This site on an Activator of Hsp90 ATPase 1 family protein poses two chemical problems at once. The edge of a strand offers backbone groups that need hydrogen-bond partners, while the aliphatic and aromatic side chains beside it form a surface to be shielded from water. The starting design, a 72-residue minibinder, meets the edge with its second strand and the nonpolar surface mainly with its first helix.

Target sequence: MKNQICVTAQMLIRKPVEQVFQAFIDPAITVHFWFTKSSGKLETGKTIIWEWEMYAVKSTVKVKDIITNEKITVRWGPPETLVEFNFKSLSIDRTYVTIYQKDFQQSGD

Starting binder: GRRYIFTLRDPDDGELVVAIVDLPDDAPELSPPMMQLVVGLLIPFHGDPDARYRATRTDLPDGTVRITIEPV

This is the structural model for those sequences.
Amino acid sequence: MKNQICVTAQMLIRKPVEQVFQAFIDPAITVHFWFTKSSGKLETGKTIIWEWEMYAVKSTVKVKDIITNEKITVRWGPPETLVEFNFKSLSIDRTYVTIYQKDFQQSGD
Amino acid sequence: GRRYIFTLRDPDDGELVVAIVDLPDDAPELSPPMMQLVVGLLIPFHGDPDARYRATRTDLPDGTVRITIEPV
């Protein structure tokens, strides 16, 4: 069985999935609770810089895929890992969010 | 691995488990950005916008870390 390092997070958020999803996409929203600066909205194929000024941390986020209201996949570093944000609507006002962060896994094997 | 359980102290419902984070066996600690993500998401979507909140860490005997989010 393959031994893969993987951080998992799961959260129940009492808001509609569209609202929760947009809070991750649009830095005008995200800066109120997470990073303090962003170089732009998440868009497939773009490289975005997130900054946590209070920690003196900068991260490079390479956006691999966005499926509206369902999934955001990025390569986040340094060191670069694959991070998947998954969004599932449980009801009109409840969203289940799961986040998987995988330590580097080489493709091609 | 190490489990983080995040609870939110709700005046109406008491203490609710609102997030769980699992780290692999060889991971040191939950990173500050990931910690802030979980705590930060819970407050704007669950908390009172006029209130301030505090996160308190409790290390349980089985190695689980409980993060309690409560108004100050």

All structures and binding effects here are computed, and none has been tested by experiment. Each mutant is made from, and compared with, the reference, meaning the best design so far. Mutations are always in the binder and carry forward only where stated.

When P32K is introduced into the starting design, predicted binding holds steady. Proline and lysine both rest against target Y55 from this helix position, so the contact does not seem to require a ring.

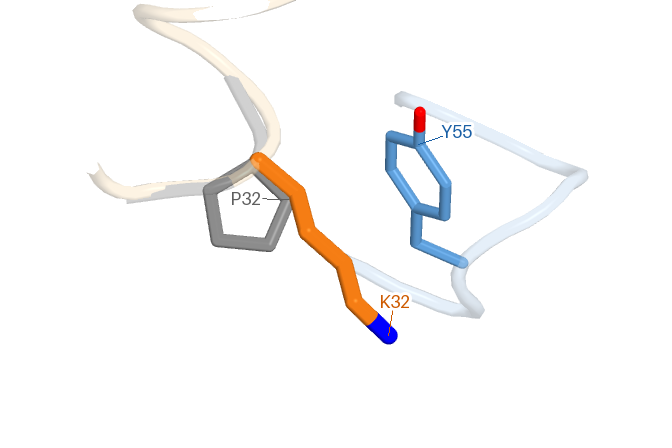
P32K beside target Y55, with the old side chain gray, the new one orange and the target blue. In every panel, a dashed line is a polar contact in that particular model; only those that persist from model to model count as bonds in the text.

The V21M mutant is predicted to bind the target less readily. Valine, in the second strand, sits against target A9, whereas the methionine mutant cannot be placed reliably on the target. A short, branched side chain may suit this strand better, but there are no new contacts to confirm it.

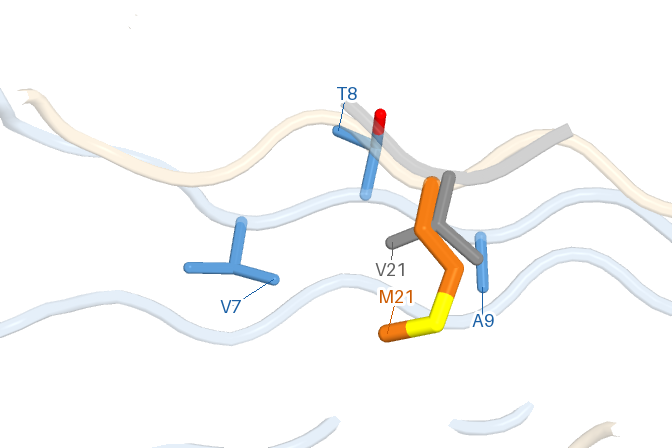
V21M with target V7, T8 and A9.

With D22E in place, the modelled binder appears to match the reference. Both residues form a backbone hydrogen bond with target T8, a strand pairing that should depend little on side-chain length.

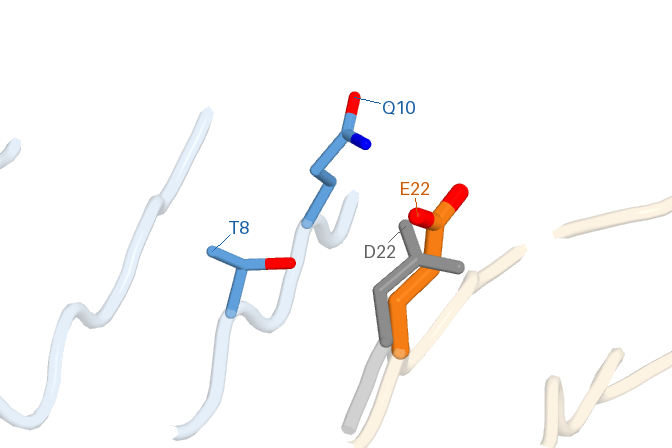
D22E with target T8 and Q10.

For the D22P mutant, binding is expected to decrease relative to the reference. No dependable bound arrangement emerges. Unlike aspartate and glutamate, proline lacks an amide hydrogen and constrains the backbone, so it probably disrupts the pairing with target T8.

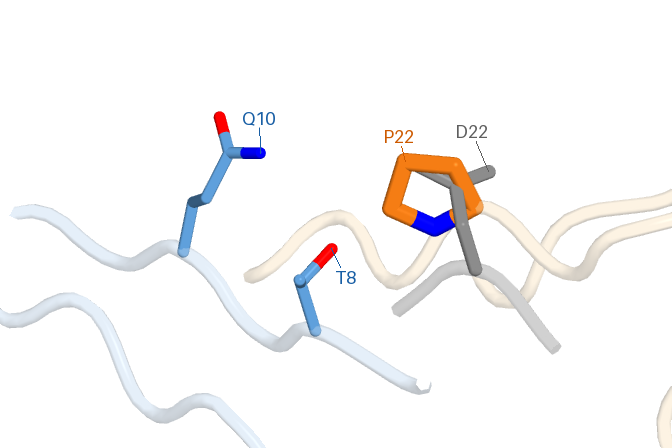
D22P with target T8 and Q10.

D26E is predicted to be binding-neutral. The loop aspartate has no lasting contact with the target, while the longer glutamate reaches target I5. Elsewhere, binder F45 loses touch with target A23, and the two small changes may cancel.

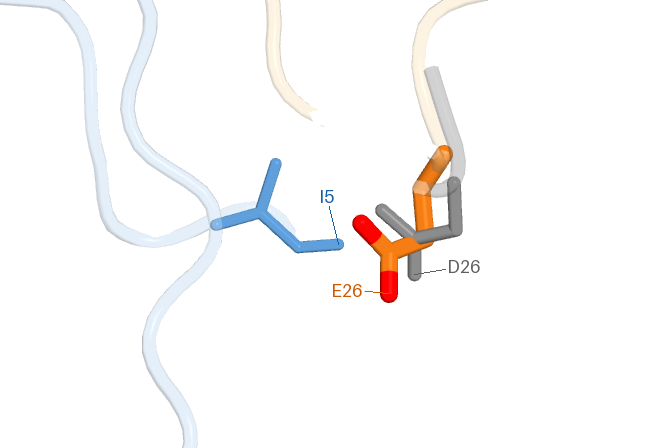
D26E with target I5.

Should P24E be made, recognition of the target is expected to continue unaltered. Glutamate keeps the proline's contact with target C6 and adds a backbone hydrogen bond to it. The pairing along the second strand grows longer, with no evident benefit.

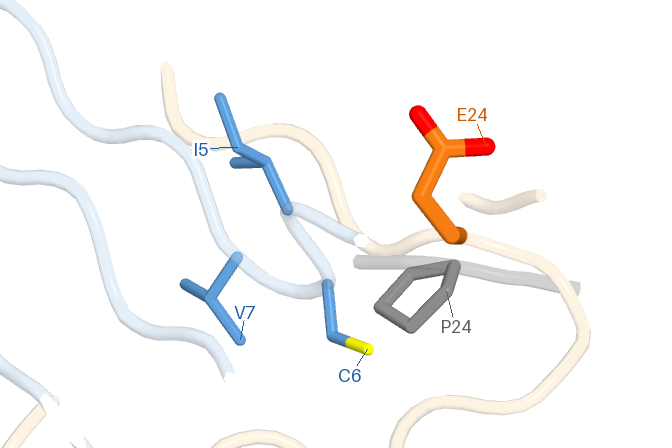
P24E with target I5, C6 and V7.

When D13T is introduced, predicted binding improves greatly, and this mutant becomes the reference. The loop aspartate only grazes target R14, and threonine has no stable contact at all, but the surrounding interface shifts. Binder E15 gains a salt bridge with target R14, binder H46 hydrogen-bonds to that arginine's backbone, and binder P33 meets target W76.

In exchange, binder V18 loses its backbone bond to target L12, and binder I20 and P32 stop packing against target Q10 and Y55, respectively. Removing a nearby negative charge may free E15 to pair with the arginine, which would make the benefit indirect.

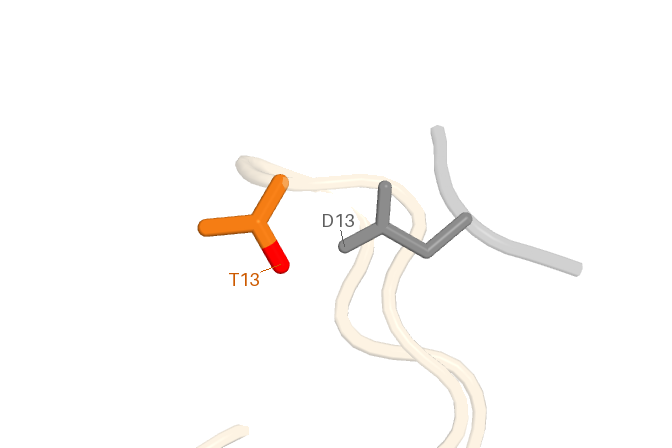
D13T, with the old binder superimposed on the new pose and no target residue near enough to draw.

Carrying F45Y, the binder is predicted to bind less readily. Phenylalanine extends from the helix into a site formed by target I13, K15, Q19, V20 and A23, of which tyrosine keeps only I13 and K15. Binder H46 also moves its hydrogen bond from the backbone of target R14 back to that of L12. The added hydroxyl probably fits poorly in this largely nonpolar space.

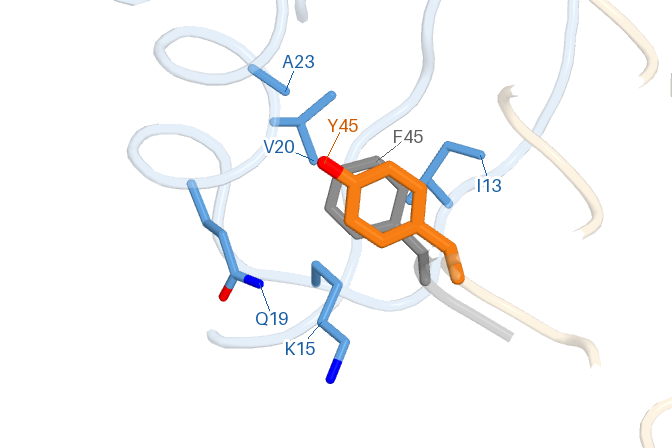
F45Y among target I13, K15, Q19, V20 and A23.

With L42M in place, the modelled binder appears to underperform the reference by a wide margin. This helix leucine only brushes target M11 and I13, and methionine makes no persistent contact. So small a change in contacts does not explain so large a loss; the branched leucine may help to position the helix within the binder.

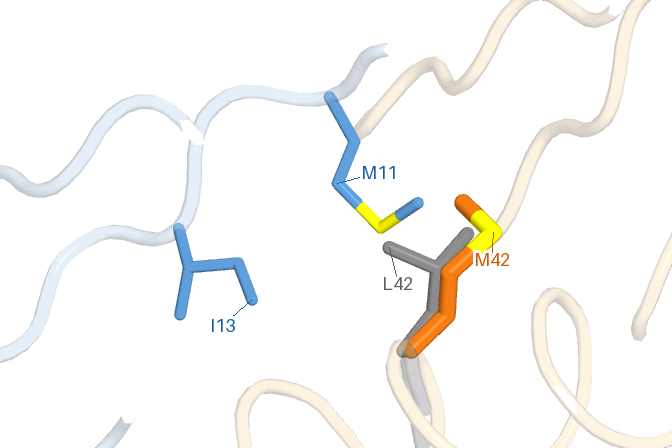
L42M with target M11 and I13.

Once P33R is made, binding is expected to stay level with the reference. The helix proline lies against target W52 and W76 and hydrogen-bonds through its backbone to target W34. Arginine keeps the W76 contact and instead bonds to target T81 and the backbones of W76 and P79.

Binder L37 also gains target F85 and I99, while binder Q36 loses its bond to target W52 and binder L41 leaves target F33. The new interactions seem only to repay those given up.

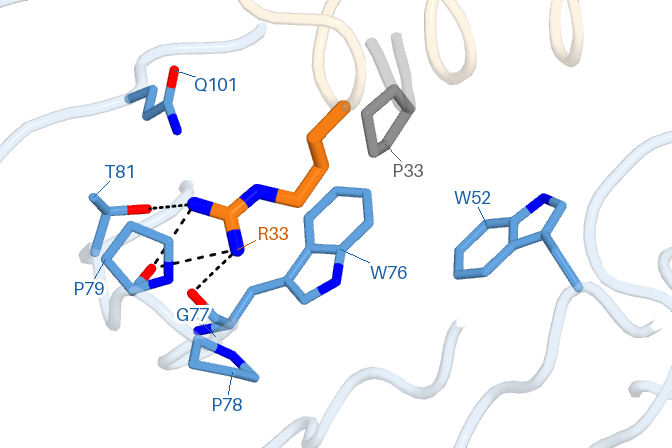
P33R with target W52, W76, P79, T81 and their neighbours.

P44A is a predicted gain for binding and joins D13T in the reference. Both residues touch target F33, so the contacts do not account for the difference. A plausible cause is the helix itself, whose backbone hydrogen bonding alanine supports and proline interrupts.

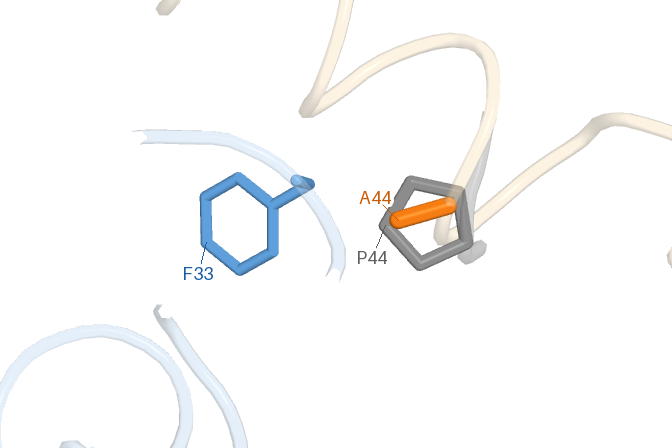
P44A with target F33.

Should T7V be made, predicted recognition of the target will remain the same. Neither threonine nor the similarly shaped valine engages the target from this position in the first strand.

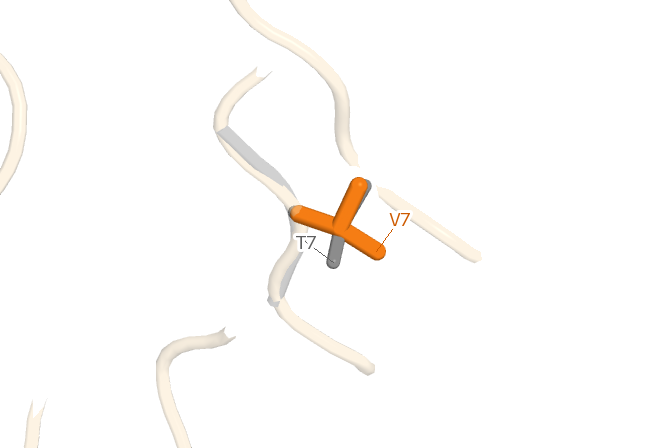
T7V, with no target residue close enough to show.

When L60Q is introduced, computed binding holds steady. This position in the third strand makes no sustained target contact, whether it carries nonpolar leucine or polar glutamine.

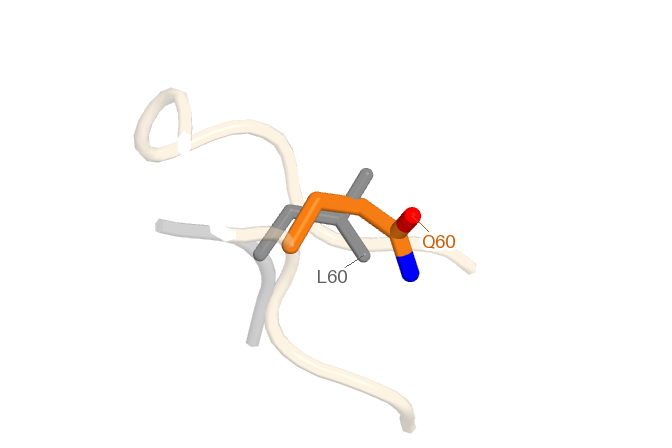
L60Q, with no target residue within drawing range.

Given T7V, P24I, A27V and A44E together, the binder is predicted to bind more readily, and all four enter the reference. In the second strand, I24 retains the proline's contacts with target I5 and C6 and adds a backbone hydrogen bond to C6. In the adjoining loop, A27 barely reaches target I5, whereas V27 settles against target C6. Binder V7 still has no steady contact, and E44 lies against target F33 as alanine does.

Longer strand pairing combined with more nonpolar cover around target C6 is a reasonable explanation, but no single mutation can take the credit. T7V is neutral alone, and P24E forms the same kind of bond in an earlier background without a predicted gain.

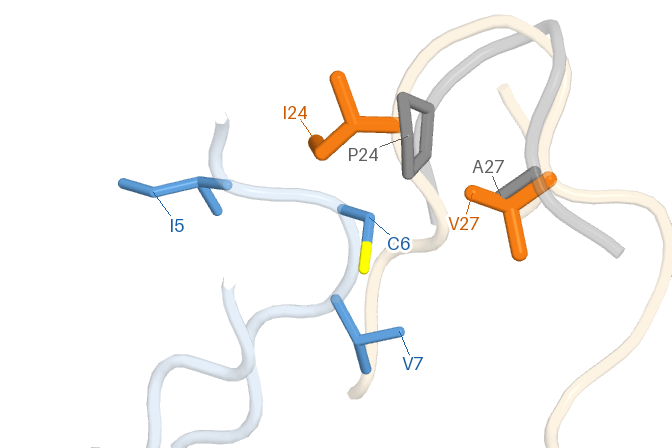
P24I and A27V with target I5, C6 and V7.

With L37S in place, the modelled binder appears to fall short of the reference. Leucine projects from the helix onto the aromatic target residues F24, F33 and W34. Serine keeps only W34 of these, while hydrogen-bonding to its backbone and to target W52.

Nearby, binder P32 and P33 pick up target Y55, and binder M34 picks up target W52. However, binder P33 and Q36 lose their hydrogen bonds to target W34, and P33 leaves target W76. The new contacts apparently cannot replace the buried leucine and the bonds around it.

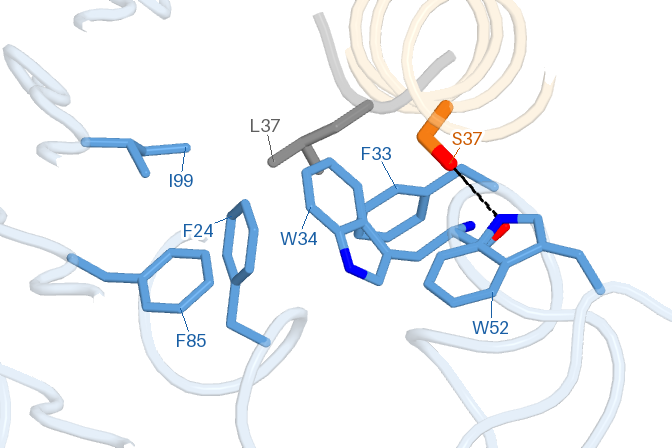
L37S with target F24, F33, W34, W52, F85 and I99.

For the L41Y mutant, binding is expected to drop below that of the reference. The helix leucine contacts target M11, F24 and F33. Tyrosine keeps both phenylalanines, trades M11 for target I13 and V20, and hydrogen-bonds to the V20 backbone. Binder L37 meanwhile loses target F33, which suggests that the larger ring disturbs the packing beside it.

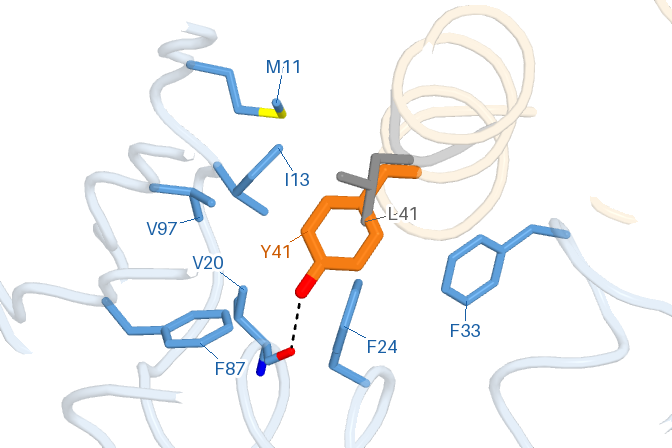
L41Y with target M11, I13, V20, F24, F33 and nearby residues.

The best design overall carries T7V, D13T, P24I, A27V and P44E, the last reached by way of alanine. It is predicted to bind far better than the starting design, and its interface is modelled with confidence.

Final binder: GRRYIFVLRDPDTGELVVAIVDLIDDVPELSPPMMQLVVGLLIEFHGDPDARYRATRTDLPDGTVRITIEPV

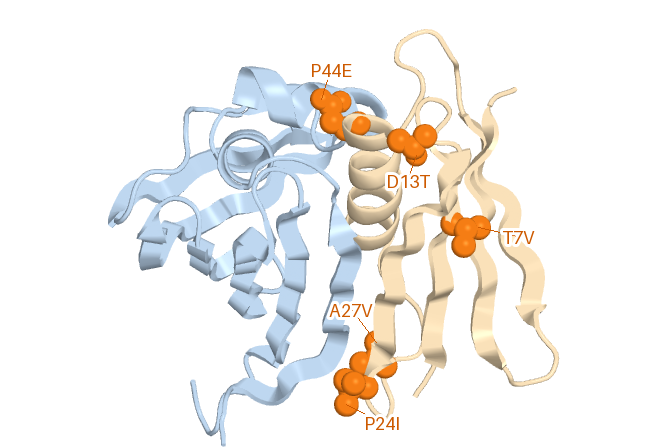
The final complex, with the target pale blue, the binder pale orange and the side chains that differ from the start shown as orange spheres.

Along the target's strand edge, the predictions favor a regular binder strand whose positions 20, 22 and 24 pair with the backbones of target Q10, T8 and C6. Binder A19, V21 and L23 supply small or aliphatic side chains against target M11, A9 and V7. Position 22 accepts either acidic residue, but proline there and methionine at 21 are best avoided. Branched nonpolar residues at 24 and 27 are supported as part of a combination. At the other end, the models prefer threonine to aspartate at 13, with binder E15 and H46 engaging target R14.

On the helix, the predictions favor closely fitted nonpolar side chains: leucine at 37, 41 and 42, and phenylalanine at 45. Serine at 37, tyrosine at 41 or 45, and especially methionine at 42 are disfavored, even where new hydrogen bonds appear. Position 44 does better with alanine than with proline and carries glutamate in the best combination. Binder P33 and Q36 engage the target's tryptophans, although 33 also tolerates arginine and 32 tolerates lysine.